Researcher: How can a nanobody hold a helical surface where greasy and aromatic side chains lie among charged ones, covering the former without stranding the latter? The target is an XRE-family helix-turn-helix domain from a Paenibacillus DNA-binding transcriptional regulator.

Target sequence: MEKHSLPNLIGVRIKYIRKLHKLNQINFSESIGISQGNLSEIESGKILPSLETVIKLGQQYNLDLNWLINNTAKNVSTQLLEDEDKLIYLYRQLQSTAKEEVIDFLELKGKRYTKS

Starting nanobody: QVQLVESGGGLVQPGGSLRLSCAASGFTIRGNLMGWYRQAPGKQRELVARFVEGVFRNYADSVKGRFTISGDNAKNTVYLQMNSLKPEDTAVYYCNAETVGMWGDVRGEEYWGQGTQVTVSS

Backbone model:
Amino acid sequence: MEKHSLPNLIGVRIKYIRKLHKLNQINFSESIGISQGNLSEIESGKILPSLETVIKLGQQYNLDLNWLINNTAKNVSTQLLEDEDKLIYLYRQLQSTAKEEVIDFLELKGKRYTKS
Amino acid sequence: QVQLVESGGGLVQPGGSLRLSCAASGFTIRGNLMGWYRQAPGKQRELVARFVEGVFRNYADSVKGRFTISGDNAKNTVYLQMNSLKPEDTAVYYCNAETVGMWGDVRGEEYWGQGTQVTVSS
Repeated sequence: MEKHSLPNLIGVRIKYIRKLHKLNQINFSESIGISQGNLSEIESGKILPSLETVIKLGQQYNLDLNWLINNTAKNVSTQLLEDEDKLIYLYRQLQSTAKEEVIDFLELKGKRYTKS
Repeated sequence: QVQLVESGGGLVQPGGSLRLSCAASGFTIRGNLMGWYRQAPGKQRELVARFVEGVFRNYADSVKGRFTISGDNAKNTVYLQMNSLKPEDTAVYYCNAETVGMWGDVRGEEYWGQGTQVTVSS
């Protein structure tokens, strides 16, 4: 399954919300009125959540639904600063090994320097 | 080194307003779980508000409609706007961060500030 497909993006985001609230699949699915099996398929990107499920997620967890259902992985956000936009553009042209090195370098800088 | 520094606390009359600030260093607040907790004398620390900017916001029932959590990514700072303050809001307020990854199961680390005192009294 393509990692940037809409079902996969939504599934990753739903799993992210569950993890932020420190809930297992059973308790999380119960809170939004679906079965654990249905949630598992949604989180893995095998299926899309129903509109009813999306609405319950937004209500139960105060989610920005535009964020939840937006296919932003295929489009560069117009909300980025110019240097951020350039950074993402250059990064996307790199081979996988070079991408890993750039991420490692940024992580190192983040640990050493504070933003003032 | 991760640091969270709270400011903006003080003494205020009931019905008044305060805005708390939490300046973060050593990580960016964008994409991470940021929050405010409070601890009154003799009580356990409790959640006040938390959010991931652009994703969700969550408030304790006791502060809904009166308090607002927000962030400024450019200043790497989280705010808590507190309106219609009550004596029951008197506490030390702590900034909290949990670093999280959206792409996969990345274990986050949790950080706390030193706190800022808020006192609401006539």

Modeller: Everything I say about structures and binding comes from prediction, not from measurement. Numbering runs sequentially along each chain, without an antibody scheme. Every mutation is in the nanobody, and each variant is compared with the template, the best design so far.

Researcher: What does glycine 104 to serine do in CDR3?

Modeller: It is predicted to be tolerated, with no real gain or loss. Gly104 has no steady contact, whereas Ser104 hydrogen-bonds through its backbone to the target's Lys19. The pose shifts, bringing the binder's Val100 and Gly101 against Lys19 too, but also placing its Arg107 near the target's Lys22. That repulsion may offset the gains. The template keeps glycine.

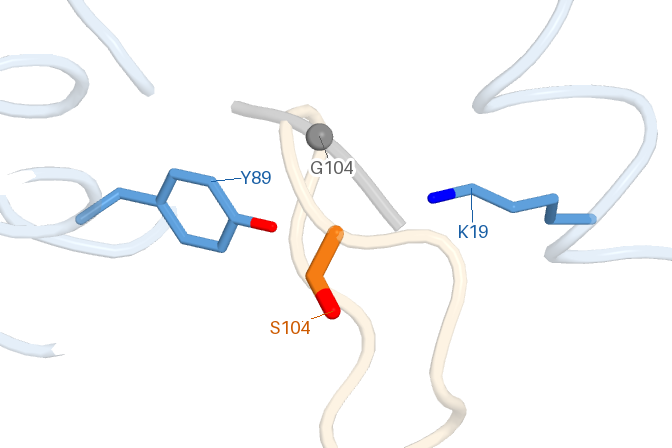
Glycine 104 to serine near target Lys19 and Tyr89, with the old binder laid onto the new pose, the old side chain gray, the new one orange and target residues blue. Each close-up shows one of several predicted models, with close polar atoms joined by dashes; the discussion ignores those that don't recur across predictions.

Researcher: And glycine 101 to proline, in the same loop?

Modeller: That is predicted to be advantageous. Gly101 only grazes the target's Tyr16, while Pro101, in a shifted pose, makes a backbone hydrogen bond to the target's Lys19. Proline restricts the backbone, so it may hold the loop in a shape suited to that bond. Pro101 enters the template.

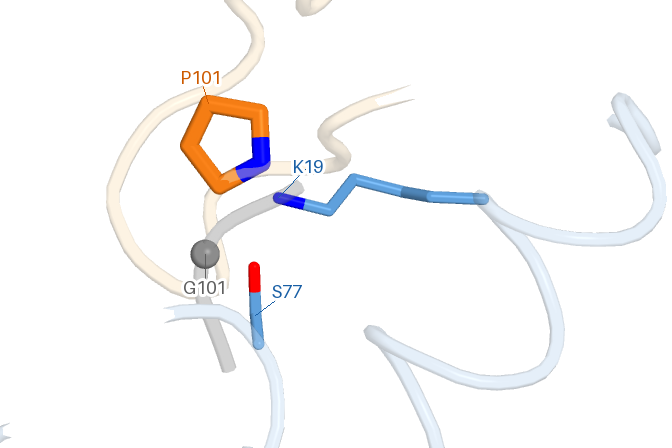
Glycine 101 to proline near target Lys19 and Ser77, with the old binder laid onto the new pose.

Researcher: Take leucine 33 to valine, arginine 57 to glycine and tryptophan 103 to phenylalanine together.

Modeller: The combination is predicted to be severely damaging, leaving no reliable pose. In the template, Leu33 rests on the target's Leu20, Arg57 bonds through its backbone to Asn62, and Trp103 hydrogen-bonds to Asp85 while lying against Lys86 and Tyr89. Valine is shorter, glycine floppier, and phenylalanine lacks a hydrogen-bond donor in its ring. Any could be responsible, and none is kept.

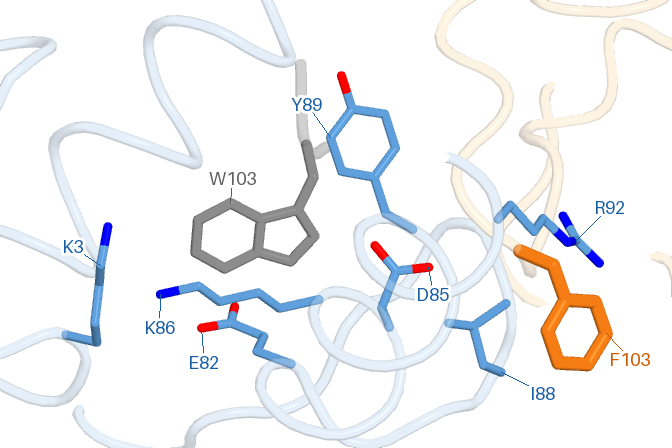
Tryptophan 103 to phenylalanine on the template's pose, near target Asp85, Lys86 and Tyr89.

Researcher: What about arginine 30 to asparagine, valine 55 to leucine and tryptophan 103 to glutamate?

Modeller: This variant is predicted to be highly damaging, with no dependable complex. Arg30 in CDR1 had leaned on the target's Gln79, and Val55 in CDR2 had paired backbones with Asp64 and touched Trp67. Glutamate at binder position 103 would put a negative charge beside the target's Asp85, a plausible problem, though the mutations cannot be separated here.

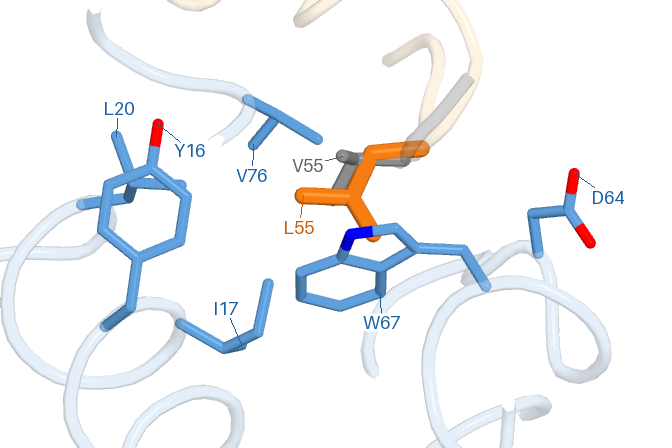
Valine 55 to leucine on the template's pose, near target Leu20, Asp64 and Trp67.

Researcher: How does methionine 102 to lysine fare?

Modeller: It is predicted to be very damaging, and no convincing pose remains. Met102 in CDR3 lies against the target's Val12, Arg13 and Tyr16. Lysine is similarly long and flexible, but its charged tip is probably costly to bury on a largely nonpolar patch with an arginine alongside. Methionine stays.

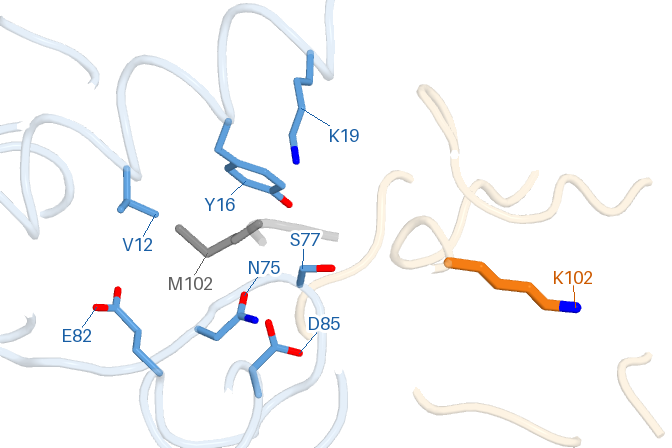
Methionine 102 to lysine on the template's pose, near target Val12, Tyr16 and Lys19.

Researcher: And asparagine 58 to glutamine, in CDR2?

Modeller: The longer amide is predicted to be advantageous. Neither residue touches the target steadily, so the contacts do not explain the gain. Gln58 is carried forward alongside Pro101.

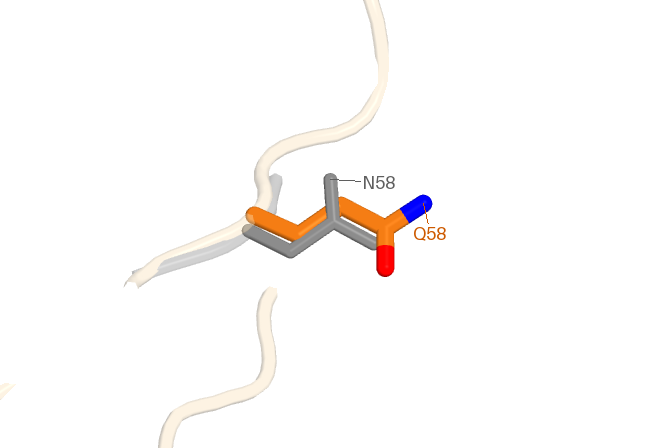
Asparagine 58 to glutamine, with no target residue close enough to be drawn.

Researcher: What happens with arginine 30 to tyrosine?

Modeller: Tyrosine there is predicted to be strongly damaging, and the binder has no credible placement. In this template Arg30 merely brushes the target's loop at Val76, Ser77 and Gln79. Such light contact hardly explains the result, although the site may need arginine's reach or charge.

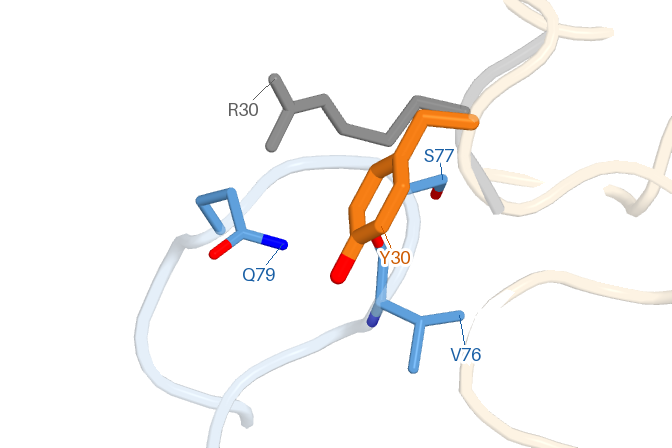
Arginine 30 to tyrosine on the template's pose, near target Val76, Ser77 and Gln79.

Researcher: And arginine 57 to threonine?

Modeller: This mutation is predicted to be severely damaging, with no trustworthy pose. Arg57 hydrogen-bonds to the target's Asn62 through its backbone, which threonine could do in principle. The side chain may therefore matter indirectly, perhaps by supporting the shape of CDR2. The template retains arginine.

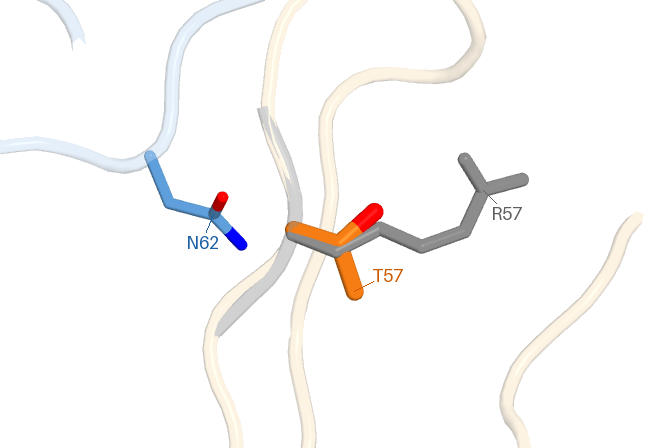
Arginine 57 to threonine on the template's pose, near target Asn62.

Researcher: How about tryptophan 103 to tyrosine?

Modeller: It is predicted to be tolerated, leaving the design about level. Trp103 covers the target's Val12, Asp85, Lys86 and Tyr89 and hydrogen-bonds to Asp85. Tyr103 keeps only the packing on Val12 and Asp85, which suggests that the hydrogen bond and the wider coverage are dispensable. With nothing gained, tryptophan stays.

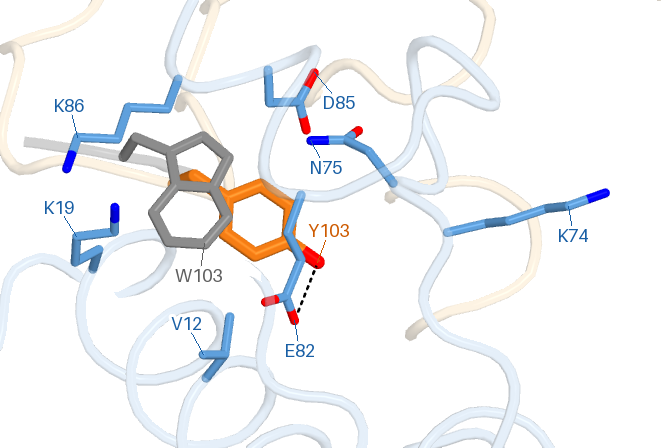
Tryptophan 103 to tyrosine near target Val12, Asp85 and Lys86.

Researcher: Consider phenylalanine 56 to tyrosine, glutamate 98 to valine and proline 101 to aspartate.

Modeller: Together they are predicted to be heavily damaging. Phe56 in CDR2 sits against the target's Leu20, His21 and Leu63, but Tyr56 keeps only His21. Val98 cannot make Glu98's salt bridge to the target's Lys22, and Asp101 lacks proline's backbone bond to Lys19.

As the pose shifts, the binder's Leu33 and Val52 leave the target's Leu20, and its Val100 leaves Lys19. New salt bridges, from binder Arg30 to target Asp85 and binder Asp105 to target Lys19, apparently cannot compensate. The set is discarded.

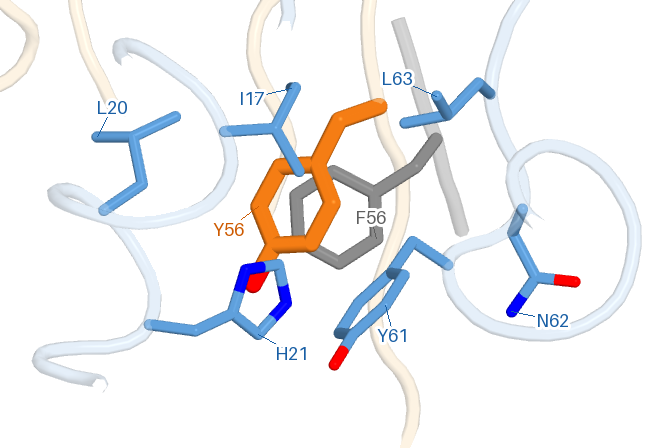
Phenylalanine 56 to tyrosine near target Leu20, His21 and Leu63.

Researcher: What of arginine 30 to histidine?

Modeller: Histidine is predicted to be very damaging too, yielding no reliable complex. Arginine's glancing contacts with the target's Val76, Ser77 and Gln79 again explain little. Since tyrosine behaves alike, I infer that a ring is a poor substitute for this long, flexible cation.

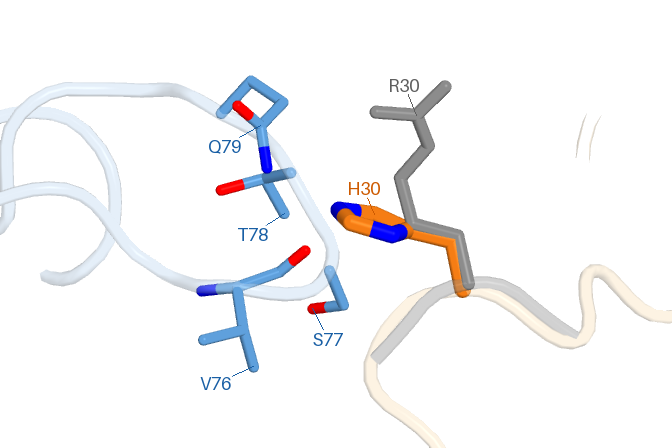
Arginine 30 to histidine on the template's pose, near target Val76, Ser77, Thr78 and Gln79.

Researcher: And valine 55 to leucine by itself?

Modeller: Even alone it is predicted to be severely damaging, with no believable pose. Val55 packs against the target's Trp67 while its backbone bonds to that of Asp64. Leucine is also hydrophobic, but longer and differently branched, so it may push the backbones apart. This mutation could have been enough to undo the earlier variant containing it.

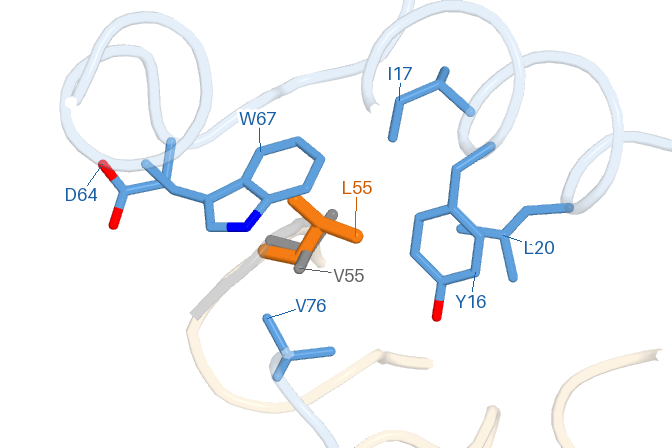
Valine 55 to leucine on the template's pose, beside target Asp64 and Trp67.

Researcher: What do arginine 57 to lysine, glutamate 98 to lysine and glycine 104 to arginine do?

Modeller: They are predicted to be highly damaging as a group, and no dependable pose emerges. In the template, Arg57 and Gly104 make backbone bonds to the target's Asn62 and Lys19, and Glu98 pairs with its Lys22. Reversing that charge and adding an arginine near these lysines probably causes repulsion, but no single mutation is isolated.

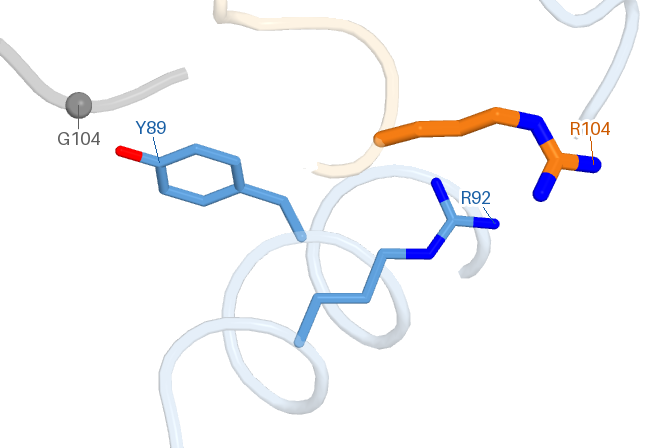
Glycine 104 to arginine on the template's pose, near target Tyr89 and Arg92.

Researcher: And glycine 31 to arginine, phenylalanine 56 to glycine and aspartate 105 to serine?

Modeller: That set is predicted to be strongly damaging, without a credible complex. Gly31 in CDR1 skims the target's Tyr16, Val76 and Ser77, where arginine might not fit. Asp105 only grazes its Lys15. Glycine at binder position 56 removes the ring covering the target's Leu20, His21 and Leu63, an obvious suspect but an unproven one.

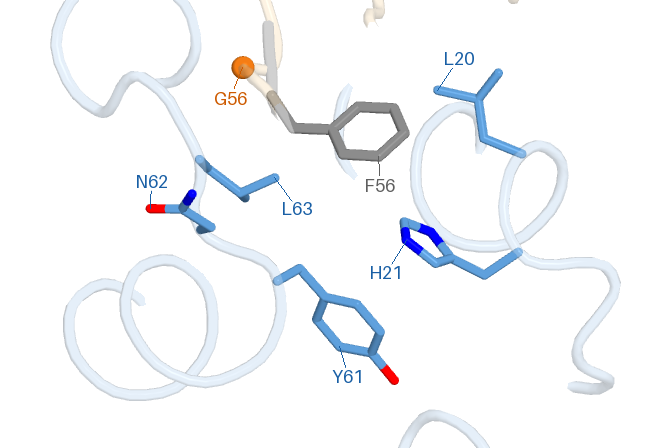
Phenylalanine 56 to glycine on the template's pose, near target Leu20, His21 and Leu63.

Researcher: What does valine 100 to alanine do?

Modeller: The smaller side chain is predicted to be very damaging. Val100 nestles against the target's Tyr16, Lys19 and Leu20, whereas alanine reaches only Tyr16. The pose shifts, and the binder also loses Val52's contact with Leu20, Glu98's salt bridge to Lys22 and Pro101's bond to Lys19. Valine's bulk seems to position both CDR2 and CDR3 on this helix, and it remains in the template.

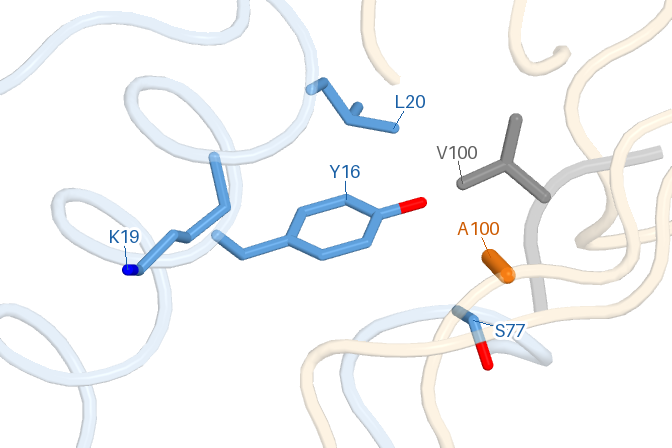
Valine 100 to alanine near target Tyr16, Lys19 and Leu20.

Researcher: How about phenylalanine 56 to methionine, glutamate 98 to aspartate and glycine 104 to serine?

Modeller: This combination is predicted to be advantageous. Met56 keeps phenylalanine's contacts with the target's Leu20 and Leu63 but gives up His21. Asp98 preserves the salt bridge to Lys22, and Ser104 preserves the backbone bond to Lys19 that glycine makes in this template. Each retains the useful chemistry, perhaps with a better fit, but the contacts do not reveal where the gain arises. All three join the template.

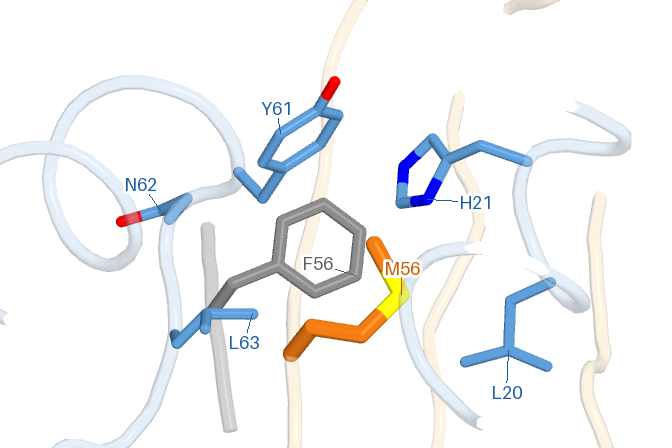
Phenylalanine 56 to methionine near target Leu20, His21 and Leu63.

Researcher: And arginine 50 to tyrosine, proline 101 to lysine and glycine 108 to aspartate?

Modeller: Jointly they are predicted to be heavily damaging, despite added contacts. Arg50 in CDR2 just brushes the target's Leu20 and His21, while Tyr50 packs against His21 and hydrogen-bonds to it. The binder's Met56 also reaches His21 in the shifted pose. Lys101 keeps the backbone bond to the target's Lys19, and binder position 108 trades a faint touch on Tyr89 for one on Lys22. The contacts do not account for the decline, though losing proline's rigidity may contribute.

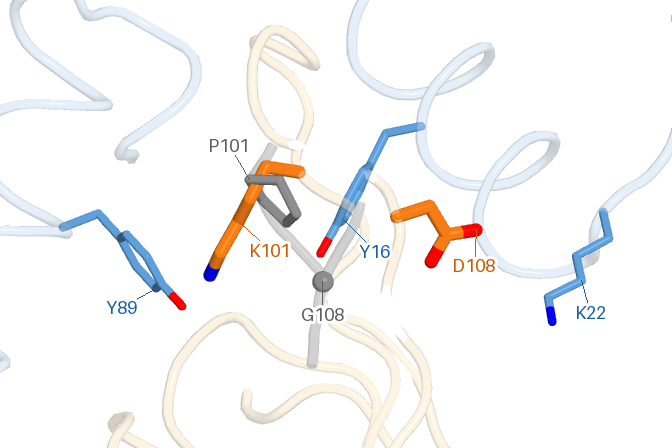
Proline 101 to lysine and glycine 108 to aspartate, with target Tyr16, Lys22 and Tyr89.

Researcher: What about arginine 30 to isoleucine, arginine 57 to serine and aspartate 105 to threonine?

Modeller: They are predicted to be severely damaging, leaving no reliable pose. In this template Arg30 rests on the target's Ser77, Arg57 bonds to Asn62, and Asp105 forms a salt bridge with Lys15, which neutral threonine cannot make. Both arginines have been sensitive to single mutations, so there are several possible causes. The template stands.

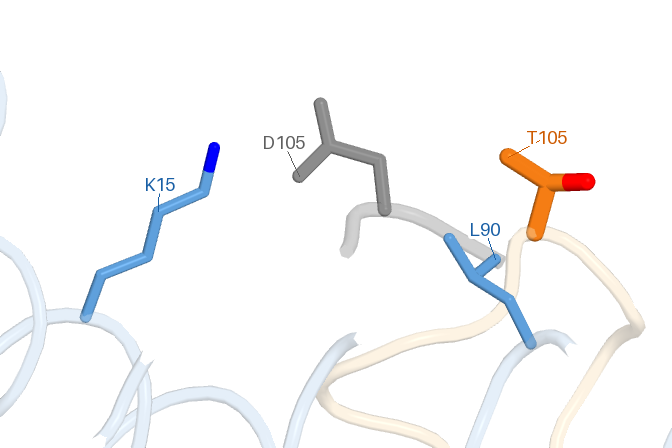
Aspartate 105 to threonine on the template's pose, near target Lys15 and Leu90.

Researcher: Which design comes out best overall?

Modeller: The one carrying Met56, Gln58, Asp98, Pro101 and Ser104. It is predicted to be far better than the start, although confidence in its interface is only moderate.

Final nanobody: QVQLVESGGGLVQPGGSLRLSCAASGFTIRGNLMGWYRQAPGKQRELVARFVEGVMRQYADSVKGRFTISGDNAKNTVYLQMNSLKPEDTAVYYCNADTVPMWSDVRGEEYWGQGTQVTVSS

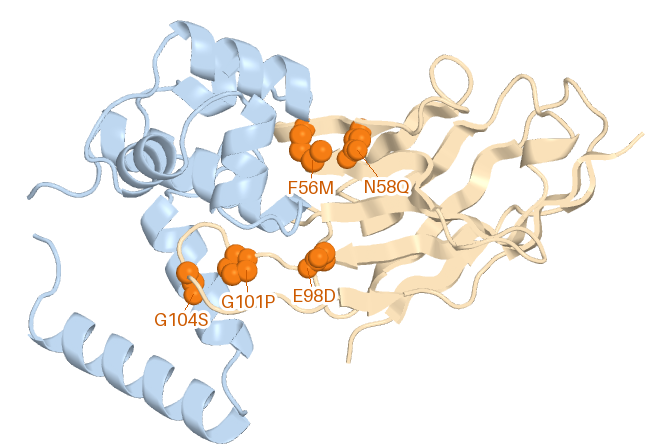
The whole final complex, with the target pale blue, the binder pale orange and side chains that differ from the start as orange spheres.

Researcher: So what does this target want from a binder?

Modeller: The predictions favor well-fitted nonpolar side chains at the centre. The binder's Leu33, Val52, Met56 and Val100 gather around the target's Leu20, while its Val55 and Met102 meet Trp67, with Met102 also covering Val12 and Tyr16. An aromatic at binder position 103, tryptophan or tyrosine, suits the patch by the target's Val12 and Asp85.

Around this core, they favor acids at binder positions 98 and 105, facing the target's Lys22 and Lys15. Backbone hydrogen bonds run from the binder's Val55 and Arg57 to Asp64 and Asn62, and from its Pro101 and Ser104 to Lys19. Arg30, Arg57 and Gln58 are preferred for reasons the contacts leave unclear.

They argue against shrinking Val100, lengthening Val55, putting a positive charge in place of Met102, or replacing Arg30 or Arg57. Extra polar contacts alone are no sign of progress, especially when they come with lost packing on the target's Leu20.